# A nanobody against the helical face of a tetratricopeptide repeat protein

A helical surface that mixes small hydrophobic side chains with charged and polar ones poses a double problem: a binder has to cover the nonpolar patches while replacing the hydrogen bonds that buried polar groups would otherwise make with water. The target here, a tetratricopeptide repeat protein from Xanthomonadales, presented such a surface to a 121-residue nanobody.

Target sequence: MTDIPQGGAAVLAFLRERLAQGDACLRVGNARGAIVWYDSALAAHPRGGEAPELRETCHALWHNKAVAHQQLREFVEAKEAELHAQRLSAR

Starting nanobody: QVQLQESGGGLVQAGGSLRLSCAASGRTISDLLIGWFRQAPGTEREFVAAIIWSGEYTYYADSVKGRFTISIDKAKNTVYLQMNSLKPEDTAVYYCAAVSTESRTLEWQYWGQGTQVTVSS

Predicted starting complex, target first:
Amino acid sequence: MTDIPQGGAAVLAFLRERLAQGDACLRVGNARGAIVWYDSALAAHPRGGEAPELRETCHALWHNKAVAHQQLREFVEAKEAELHAQRLSAR
Amino acid sequence: QVQLQESGGGLVQAGGSLRLSCAASGRTISDLLIGWFRQAPGTEREFVAAIIWSGEYTYYADSVKGRFTISIDKAKNTVYLQMNSLKPEDTAVYYCAAVSTESRTLEWQYWGQGTQVTVSS
């Protein structure tokens, strides 16, 4: 395959899979499990990337991590995660 | 739109088994998280079990792990909840629920009508 880098599509799939898994955890009341999934994505791609889809997905990861921390009453961690999400929406 | 129809509830003695079914119909069911909640009188709805349609990844409440199994028959568009070693505490109305994994809200979007499960001593 002549390869113009296709990391954007692979990164998007990676982020979307982890977001879906974390969201499922959150929807079933497992906030700690959700954070593990979100962190697995954010450790690799904390800002997502340049493309709008990457930024939107990364924004959702940070925002939903904040929601998970709020459910666990970890308010410092929730504020930190939400700040990351806000930086992505400011663009 | 997704429609969910539960069946299989009933009366069973403690230690017994039941299998609940949730038939899903409508548009685009392949991107759903589908699961079960239960509610006894005077309590909040409680999560029981869920499964992601596409990858079949499963989730269970601690109170039912090892006793309940959720599964999919994709040919019949049906999700099953096999409930074994039933206890009186499992008595409730059981609701099938679903949400698109693409949804940005964390709320469950679709709900069935409920089916009564009663476990006697």
């Amino acid at each position: 395959m002549t390869d113009i880098p296709q990391g954007g599509a692979a990164v998007l799939a990676f982020l979307r899979e982890r977001l879906a898994q974390g969201d499922a955890c959150l929807r079933v009341g497992n906030a700690r499990g959700a954070i593990v999934w979100y962190d697995s994505a954010l450790a690799a791609h904390p800002r997502g990337g340049e493309a709008p889809e990457l930024r939107e997905t990364c924004h959702a990861l940070w925002h939903n991590k904040a929601v998970a921390h709020q459910q666990l009453r970890e308010f410092v961690e929730a504020k930190e995660a939400e700040l990351h999400a806000q930086r992505l929406s400011a663009r | 739109q997704v429609q969910l129809q539960e069946s299989g509830g009933g009366l069973v003695q403690a230690g017994g088994s039941l299998r609940l079914s949730c038939a899903a119909s409508g548009r685009t069911i392949s991107d759903l998280l589908i699961g079960w909640f239960r509610q006894a009188p005077g309590t909040e709805r409680e999560f029981v079990a869920a499964i992601i349609w596409s990858g079949e990844y499963t989730y269970y409440a601690d109170s039912v792990k090892g006793r309940f199994t959720i599964s999919i028959d994709k040919a019949k568009n049906t999700v099953y909840l096999q409930m074994n070693s039933l206890k009186p505490e499992d008595t409730a109305v059981y609701y099938c629920a679903a949400v698109s994994t693409e949804s940005r809200t964390l709320e469950w979007q679709y709900w069935g009508q409920g089916t009564q499960v009663t476990v006697s001593s």

All structures and effects on binding were computed, so they are plausible estimates and not measurements. Each variant was made from the best design so far, called the template, and compared with it. Substitutions always refer to the nanobody, and numbering is sequential along each chain, not by an antibody scheme.

## The CDR3 loop and the CDR2 tyrosines

The predicted change in binding for Ser103Tyr + Arg104Tyr + Leu106Gln was a large decrease. In the template, binder Ser103 made a backbone hydrogen bond to target Arg27, Arg104 grazed target Ala60, and Leu106 lay against target Asp23, Leu26 and Arg27. The variant could not be placed reliably. Bulky rings and a polar replacement for leucine may have spoiled the loop's fit.

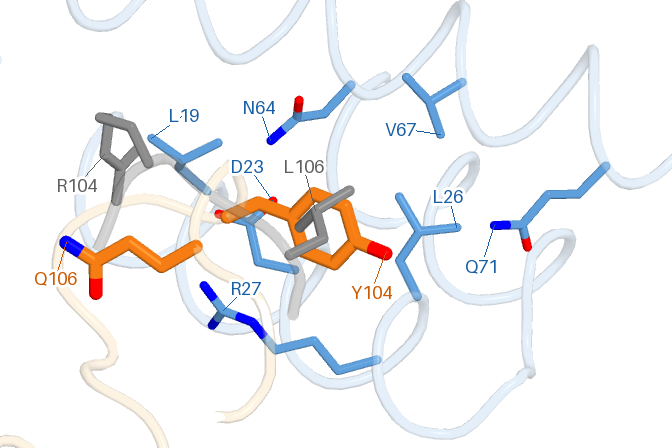
Arg104Tyr and Leu106Gln overlaid on the template's pose near target Asp23, Leu26 and Arg27, with old side chains gray, new ones orange and target residues blue. Here and below, any dashes link polar atoms that lie close in one sampled model; the text follows the consensus of the predictions, so the two can differ.

The computed effect of Ile52Val + Tyr59Lys + Ser103Gly was a reduction in binding. Binder Tyr59 had hydrogen-bonded to target Gln21 and covered target Ala24 and Val28, while Ile52 made only glancing contact. No dependable pose emerged. Lysine is a poor mimic of a flat ring, and glycine may have loosened the backbone that met target Arg27.

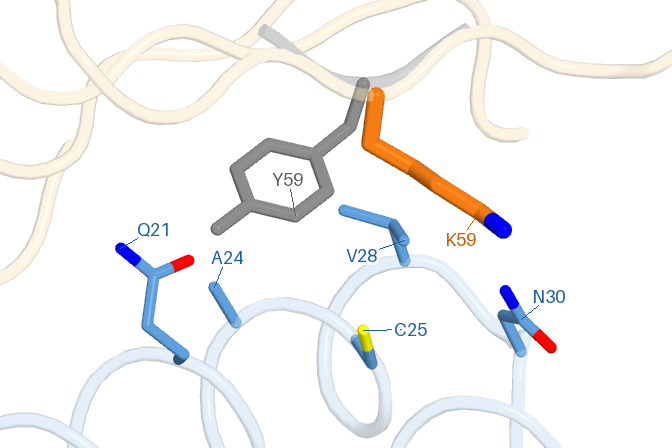
Tyr59Lys overlaid on the template's pose beside target Gln21, Ala24 and Val28.

Per the model, Ile29Val + Tyr57Pro + Thr101Val probably lowered affinity. Of the binder residues replaced, only Tyr57 had been well engaged, resting on target Gln21 and Trp37. Proline removes that ring and constrains the backbone, which made it a suspect, although the variant's placement was too uncertain to tell.

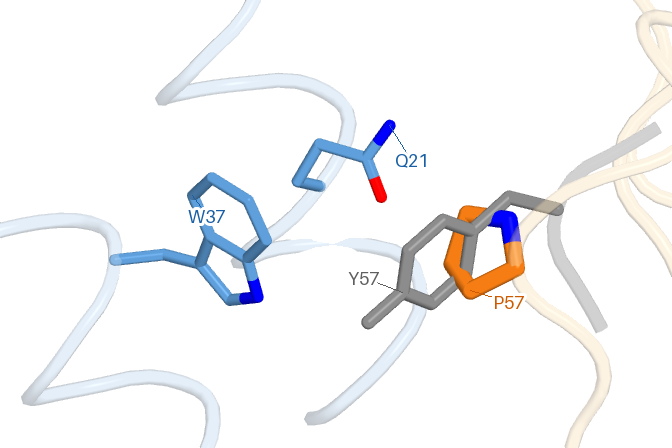
Tyr57Pro with target Gln21 and Trp37.

Introduced into the binder, Leu33Trp + Tyr57Asn + Tyr59Phe severely compromised predicted affinity. Binder Leu33 had fitted against target Ala24 and Arg27, where tryptophan may have been too large. Phenylalanine also lacked the hydroxyl that binder Tyr59 offered target Gln21. Without a trustworthy pose, both explanations remained inferences.

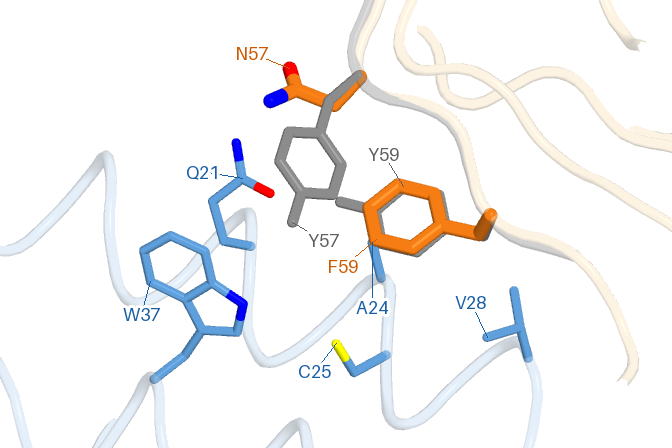
Tyr59Phe and Tyr57Asn overlaid on the template's pose near target Gln21, Ala24, Val28 and Trp37.

Set against the template, Tyr59His + Arg104Tyr + Thr105Ser was far inferior in modelled binding. Its position on the target was unresolved. Binder Thr105 had bonded to target Arg27 through the backbone, which serine could in principle preserve. The smaller, more polar histidine over target Ala24 and Val28, or the new ring in CDR3, seemed likelier causes.

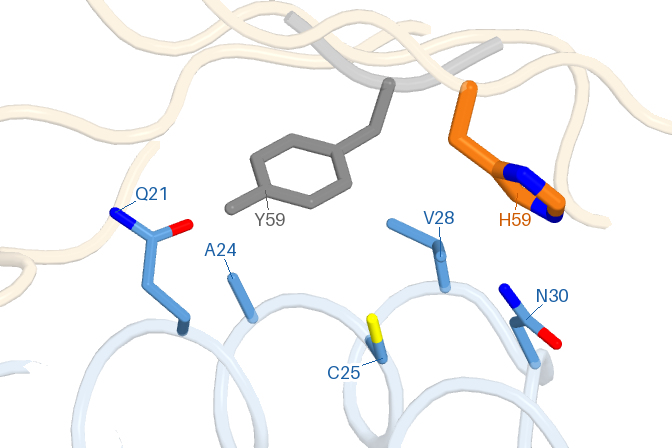
Tyr59His with target Gln21, Ala24 and Val28.

In the modelled complex, Ile52Ala + Arg104Ile + Leu106Gln bound much less favorably than the template. Binder Ile52 and Arg104 had only brushed the target, so the clearest contact at stake was that of Leu106 around target Leu26. A polar amide may have suited that patch poorly, but no reliable structure was available to confirm it.

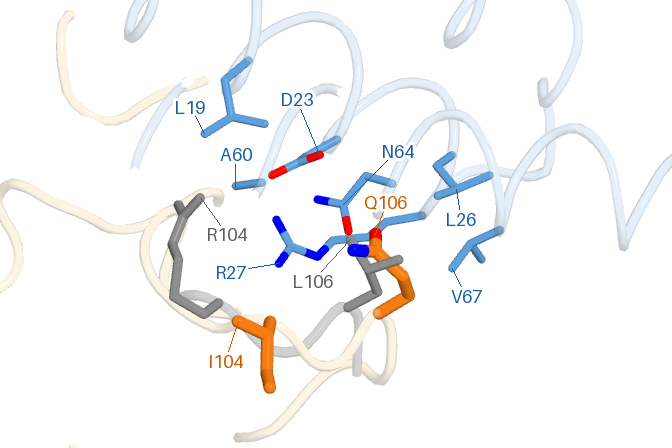
Leu106Gln and Arg104Ile with target Asp23, Leu26, Arg27 and Ala60.

For Tyr59Phe + Ser103Ala + Leu106Gln, the predicted change in binding was a steep decrease. The variant gave up both the hydroxyl facing target Gln21 and the leucine beside target Leu26, and found no convincing pose. Leu106Gln had now fared badly in several combinations, though never alone.

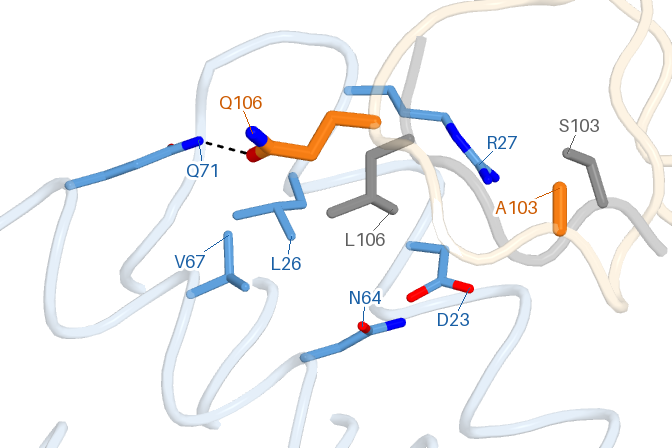
Leu106Gln and Ser103Ala with target Asp23, Leu26, Arg27 and Asn64.

## Around target Arg27 and Gln21

Judged against the template, Glu56Asp + Tyr57Pro + Trp108Phe brought a large reduction in computed binding. Binder Trp108 had lain against target Arg27 and hydrogen-bonded to its backbone, whereas binder Glu56 had no lasting contact. Phenylalanine lacks the indole NH donor, and proline again removed the ring at 57. Either could have contributed to the poorly defined complex.

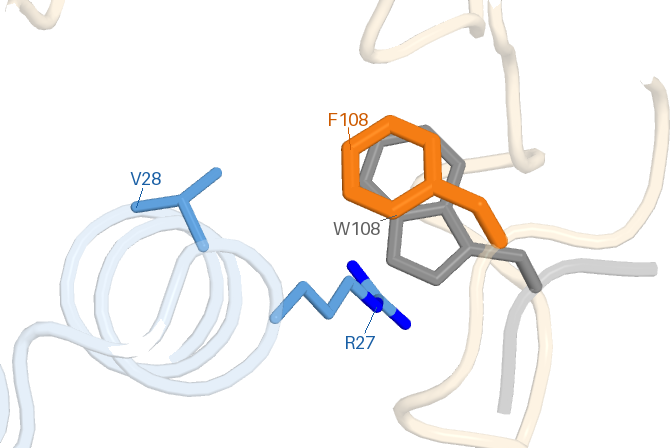
Trp108Phe with target Arg27 and Val28.

According to the model, Tyr57Ser + Arg104Ser + Trp108Phe probably lowered affinity. This complex could be interpreted: binder Ser57 hydrogen-bonded to target Gln21, and Ser104 made no stable contact. Binder Phe108 rested on target Arg27 and Val28 without the former hydrogen bond, and binder Tyr59 lost its packing on Val28. Those losses plausibly outweighed the new bond.

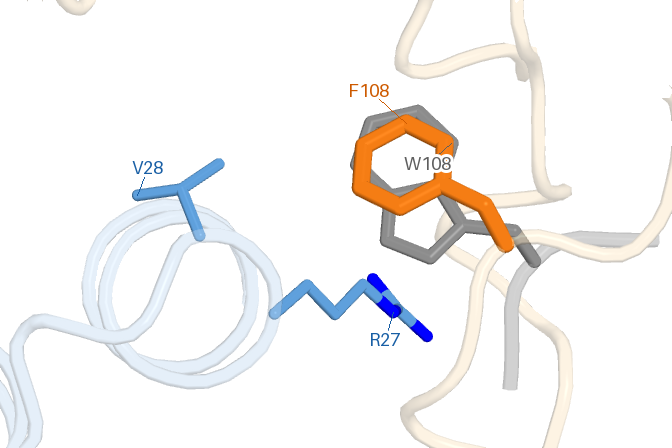
Trp108Phe beside target Arg27 and Val28.

Introducing Ile29Val + Thr101Val + Thr105Asn improved predicted affinity, and this variant became the template. Binder Val29 had no steady contact, Val101 skimmed target Ala20, Asp23 and Arg27, and Asn105 kept the backbone bond to target Arg27. The unchanged binder Leu106 gained its own backbone bond to that arginine, suggesting that the loop had settled differently. Both valines had earlier accompanied Tyr57Pro, which strengthened the suspicion against that proline.

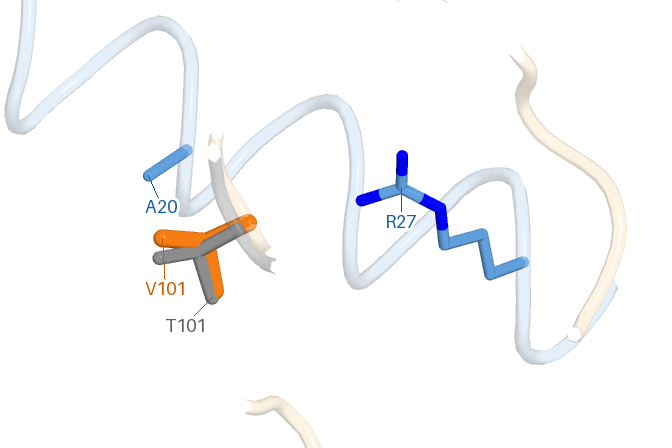
Thr101Val with target Ala20 and Arg27.

Compared with the new template, Ala50Arg + Val101Asp + Leu106Ile was far inferior in predicted binding. It had no well-defined pose. Arginine may have crowded the spot where binder Ala50 just reached target Val28, and aspartate risked repulsion from target Asp23. Isoleucine also changed the shape presented to target Leu26.

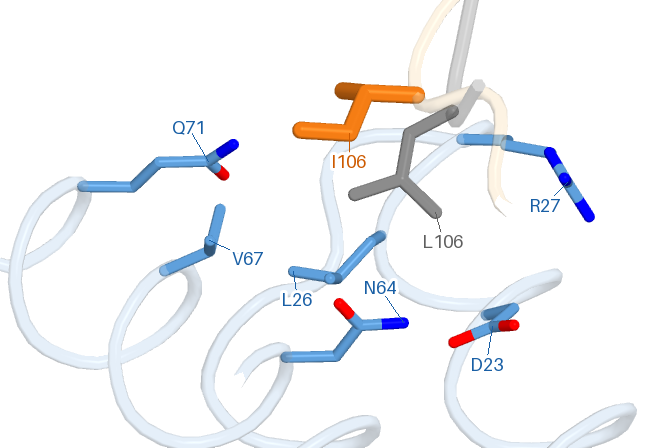
Leu106Ile overlaid on the template's pose near target Asp23, Leu26 and Arg27.

In the computed complex, Tyr57Ser + Ser100Arg + Glu107Asp bound more favorably than the template and was carried forward. Binder Tyr57, by then bonded to target Glu17 and resting on Gln21, gave way to a serine that hydrogen-bonded to Gln21. Binder Arg100 only grazed target Arg27, and Asp107 had no steady partner. The benefit may have been indirect: binder Val101 gained packing on target Ala20 and a backbone bond to Arg27, while binder Glu102 formed a salt bridge with target Arg16.

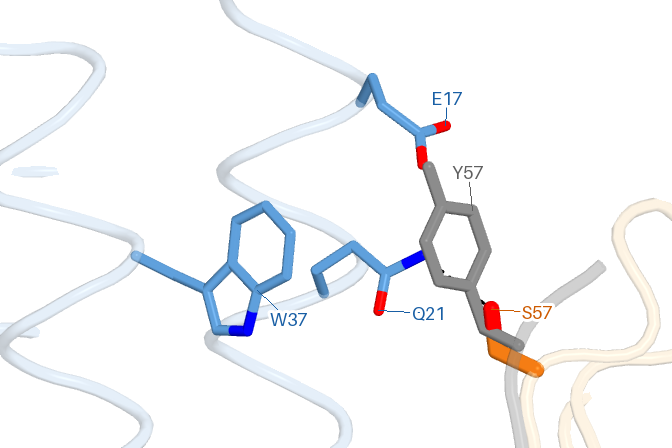
Tyr57Ser with target Glu17, Gln21 and Trp37.

## The charged flanks and target Asp23

The expected change in binding for Tyr59Phe + Glu102Asp + Trp108Gln was a large decrease. The substitutions removed the hydroxyl serving target Gln21, shortened the acid that reached target Arg16, and took the indole off target Arg27. With the pose uncertain, their contributions could not be separated.

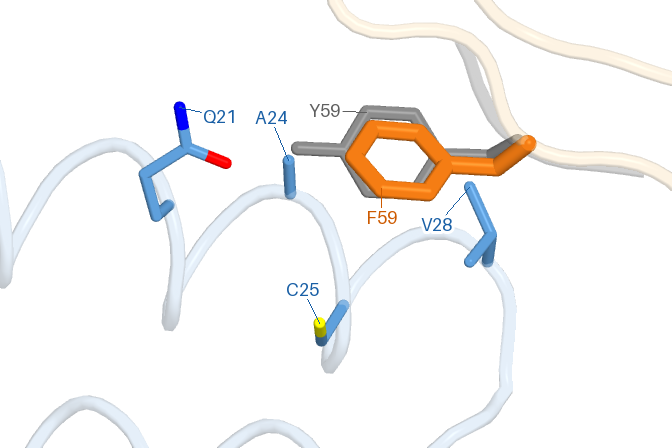
Tyr59Phe overlaid on the template's pose beside target Gln21, Ala24 and Val28.

The modelled effect of Arg100Trp + Glu102Gln + Leu106Asp was a sharp reduction in binding. Neutral glutamine could not keep the salt bridge to target Arg16, and aspartate put a negative charge where leucine had met target Asp23 and Leu26. Repulsion and the cost of burying a charge were plausible causes, though no credible pose was obtained.

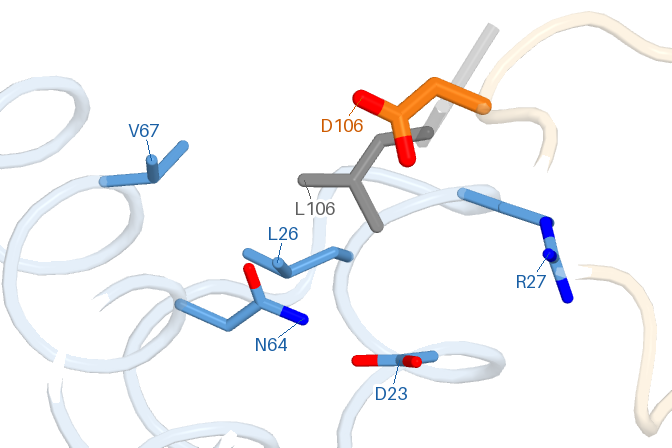
Leu106Asp with target Asp23, Leu26 and Arg27.

Per the model, Ser57Met + Tyr59Gln + Arg104Tyr probably lowered affinity greatly. In this template, binder Arg104 formed a salt bridge with target Glu56 and a hydrogen bond with target His59. Tyrosine could not supply that charge, and the other substitutions replaced the hydrogen-bond partners of target Gln21. The variant's own contacts could not be established.

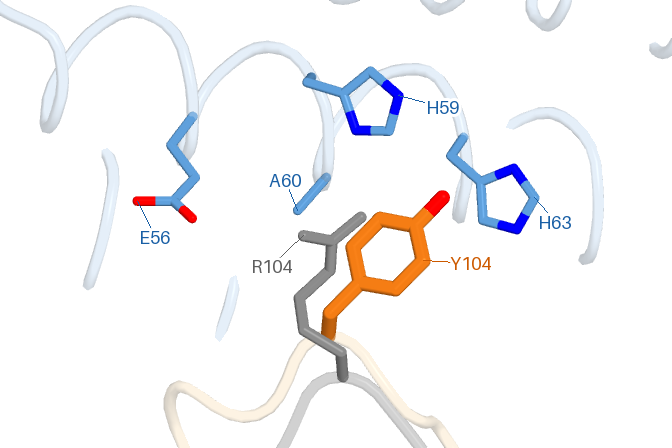
Arg104Tyr with target Glu56, His59, Ala60 and His63.

Introduced together, Thr28Gly + Leu33Ile + Glu102Gly improved predicted affinity and gave the next template. Binder Ile33 met target Asp23 and Ala24, where leucine had met Ala24 and Arg27, and binder position 28 remained without steady contact. Binder Gly102 traded the salt bridge for a backbone bond to target Asp23, perhaps because glycine let the loop approach more closely.

Nearby, binder Ile52 gained packing on target Ala20 and Gln21, and binder Val101 reached target Leu19 but lost its backbone bond to Arg27. Binder Leu106 no longer lay against target Asp23 or Arg27.

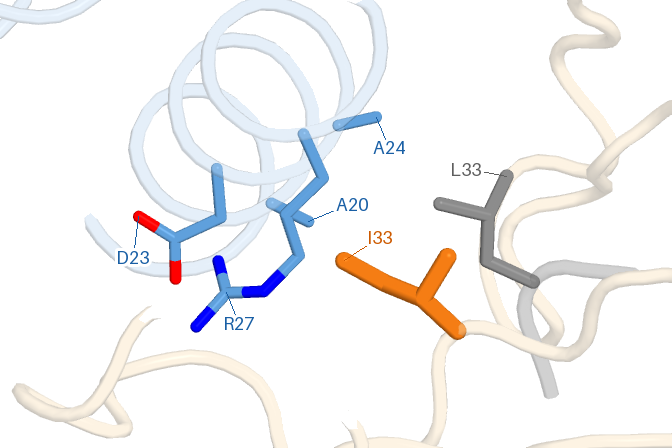
Leu33Ile with target Ala20, Asp23, Ala24 and Arg27.

## The CDR2 edge near target Glu17

Set against the template, Gly55Ser + Thr58Pro + Gln109Glu was about equal in predicted binding and was not retained. Binder Ser55 hydrogen-bonded to target Glu17, which glycine had only brushed, while the other changed positions stayed disengaged. A bond at the rim competes with water and may have added little.

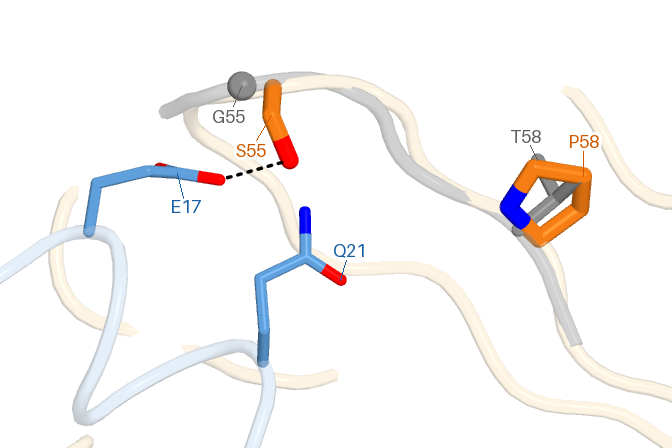
Gly55Ser and Thr58Pro with target Glu17 and Gln21.

## CDR3 against target His59 to Gln71

In the modelled complex, Val101Thr + Arg104Pro + Leu106Ile bound far less favorably than the template. Binder Thr101 still covered target Leu19 and Ala20 but lacked valine's backbone bond to target Arg16. Binder Pro104 touched only target His63, losing arginine's salt bridge to Glu56 and its contacts with His59 and Ala60. Binder Ile106 kept target Leu26 and exchanged Val67 for Gln71. Proline's short reach and rigid backbone offered a likely, though unisolated, explanation.

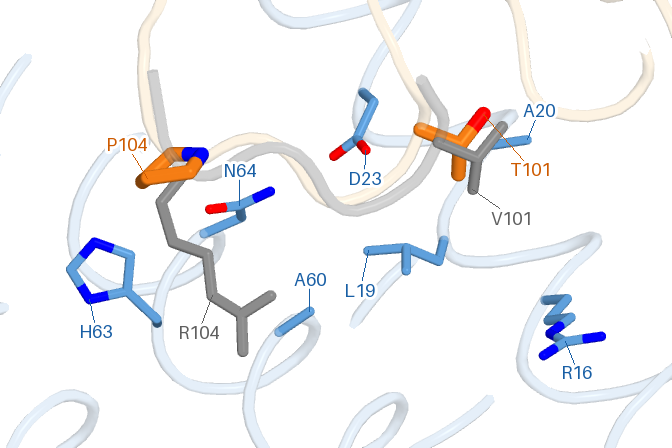
Arg104Pro and Val101Thr with target Arg16, Leu19, Ala20, Ala60 and His63.

For Arg104Leu + Asn105Arg + Leu106Gly, essentially no change in binding was predicted, and the template was kept. Binder Leu104 lost the salt bridge and the bond to target His59, but still covered target His59, Ala60 and His63 and added a backbone bond to His63. Binder Arg105 preserved the backbone bond to target Arg27, while Gly106 gave up the packing on target Leu26 and Val67. Neither the salt bridge nor that packing appeared indispensable in this combination, though the contacts did not fully explain the tolerance.

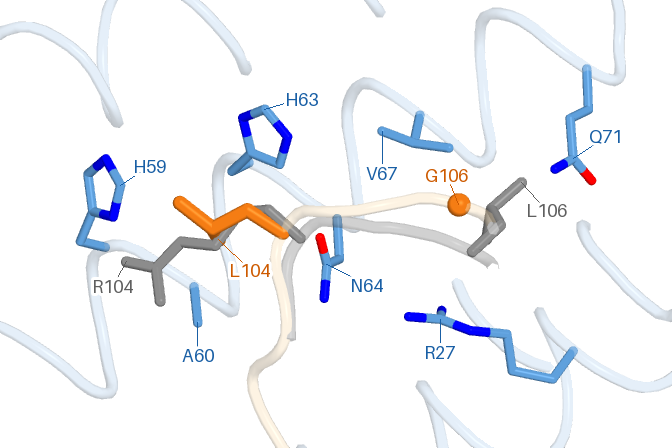
Arg104Leu and Leu106Gly with target Arg27, His59, Ala60, His63 and Val67.

## The whole interface

The best design was the template completed by Thr28Gly + Leu33Ile + Glu102Gly, which also carried Ile29Val + Thr101Val + Thr105Asn and Tyr57Ser + Ser100Arg + Glu107Asp. Its predicted binding was far better than that of the starting nanobody, and its interface was modelled with confidence.

Final nanobody: QVQLQESGGGLVQAGGSLRLSCAASGRGVSDLIIGWFRQAPGTEREFVAAIIWSGESTYYADSVKGRFTISIDKAKNTVYLQMNSLKPEDTAVYYCAAVRVGSRNLDWQYWGQGTQVTVSS

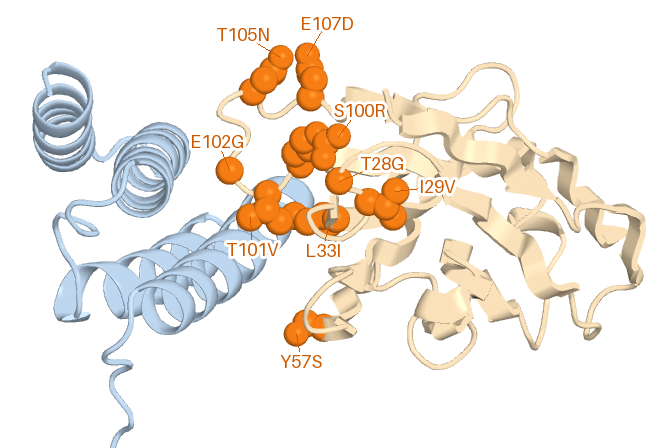
The final complex, with the target pale blue, the binder pale orange and side chains that differ from the start as orange spheres.

The predictions favored nonpolar cover for target Leu19, Ala20, Ala24 and Val28, supplied by binder Ile33, Phe47, Ile52, Tyr59 and Val101, with hydroxyls at binder 57 and 59 to meet target Gln21. Serine sufficed at 57. Every variant that replaced Tyr59 fared worse, although each carried other substitutions too.

Around target Arg27, the favored arrangement combined packing from binder Val99 and Trp108 with backbone hydrogen bonds from positions 103 and 105, the latter kept by threonine, asparagine and arginine alike. Glycine at binder 102 allowed a backbone bond to target Asp23. Binder position 104 accommodated arginine or leucine spread across target His59, Ala60 and His63. Leucine remained the best-supported choice at binder 106, though glycine was tolerated in one combination.

The predictions disfavored variants with proline at binder 57 or 104, tyrosine at 104, aspartate at 101 or 106, glutamine or isoleucine at 106, much larger residues at 33 or 50, or a replacement for Trp108. All were tested in combinations, so these cautions are firmer for the variants than for any single substitution.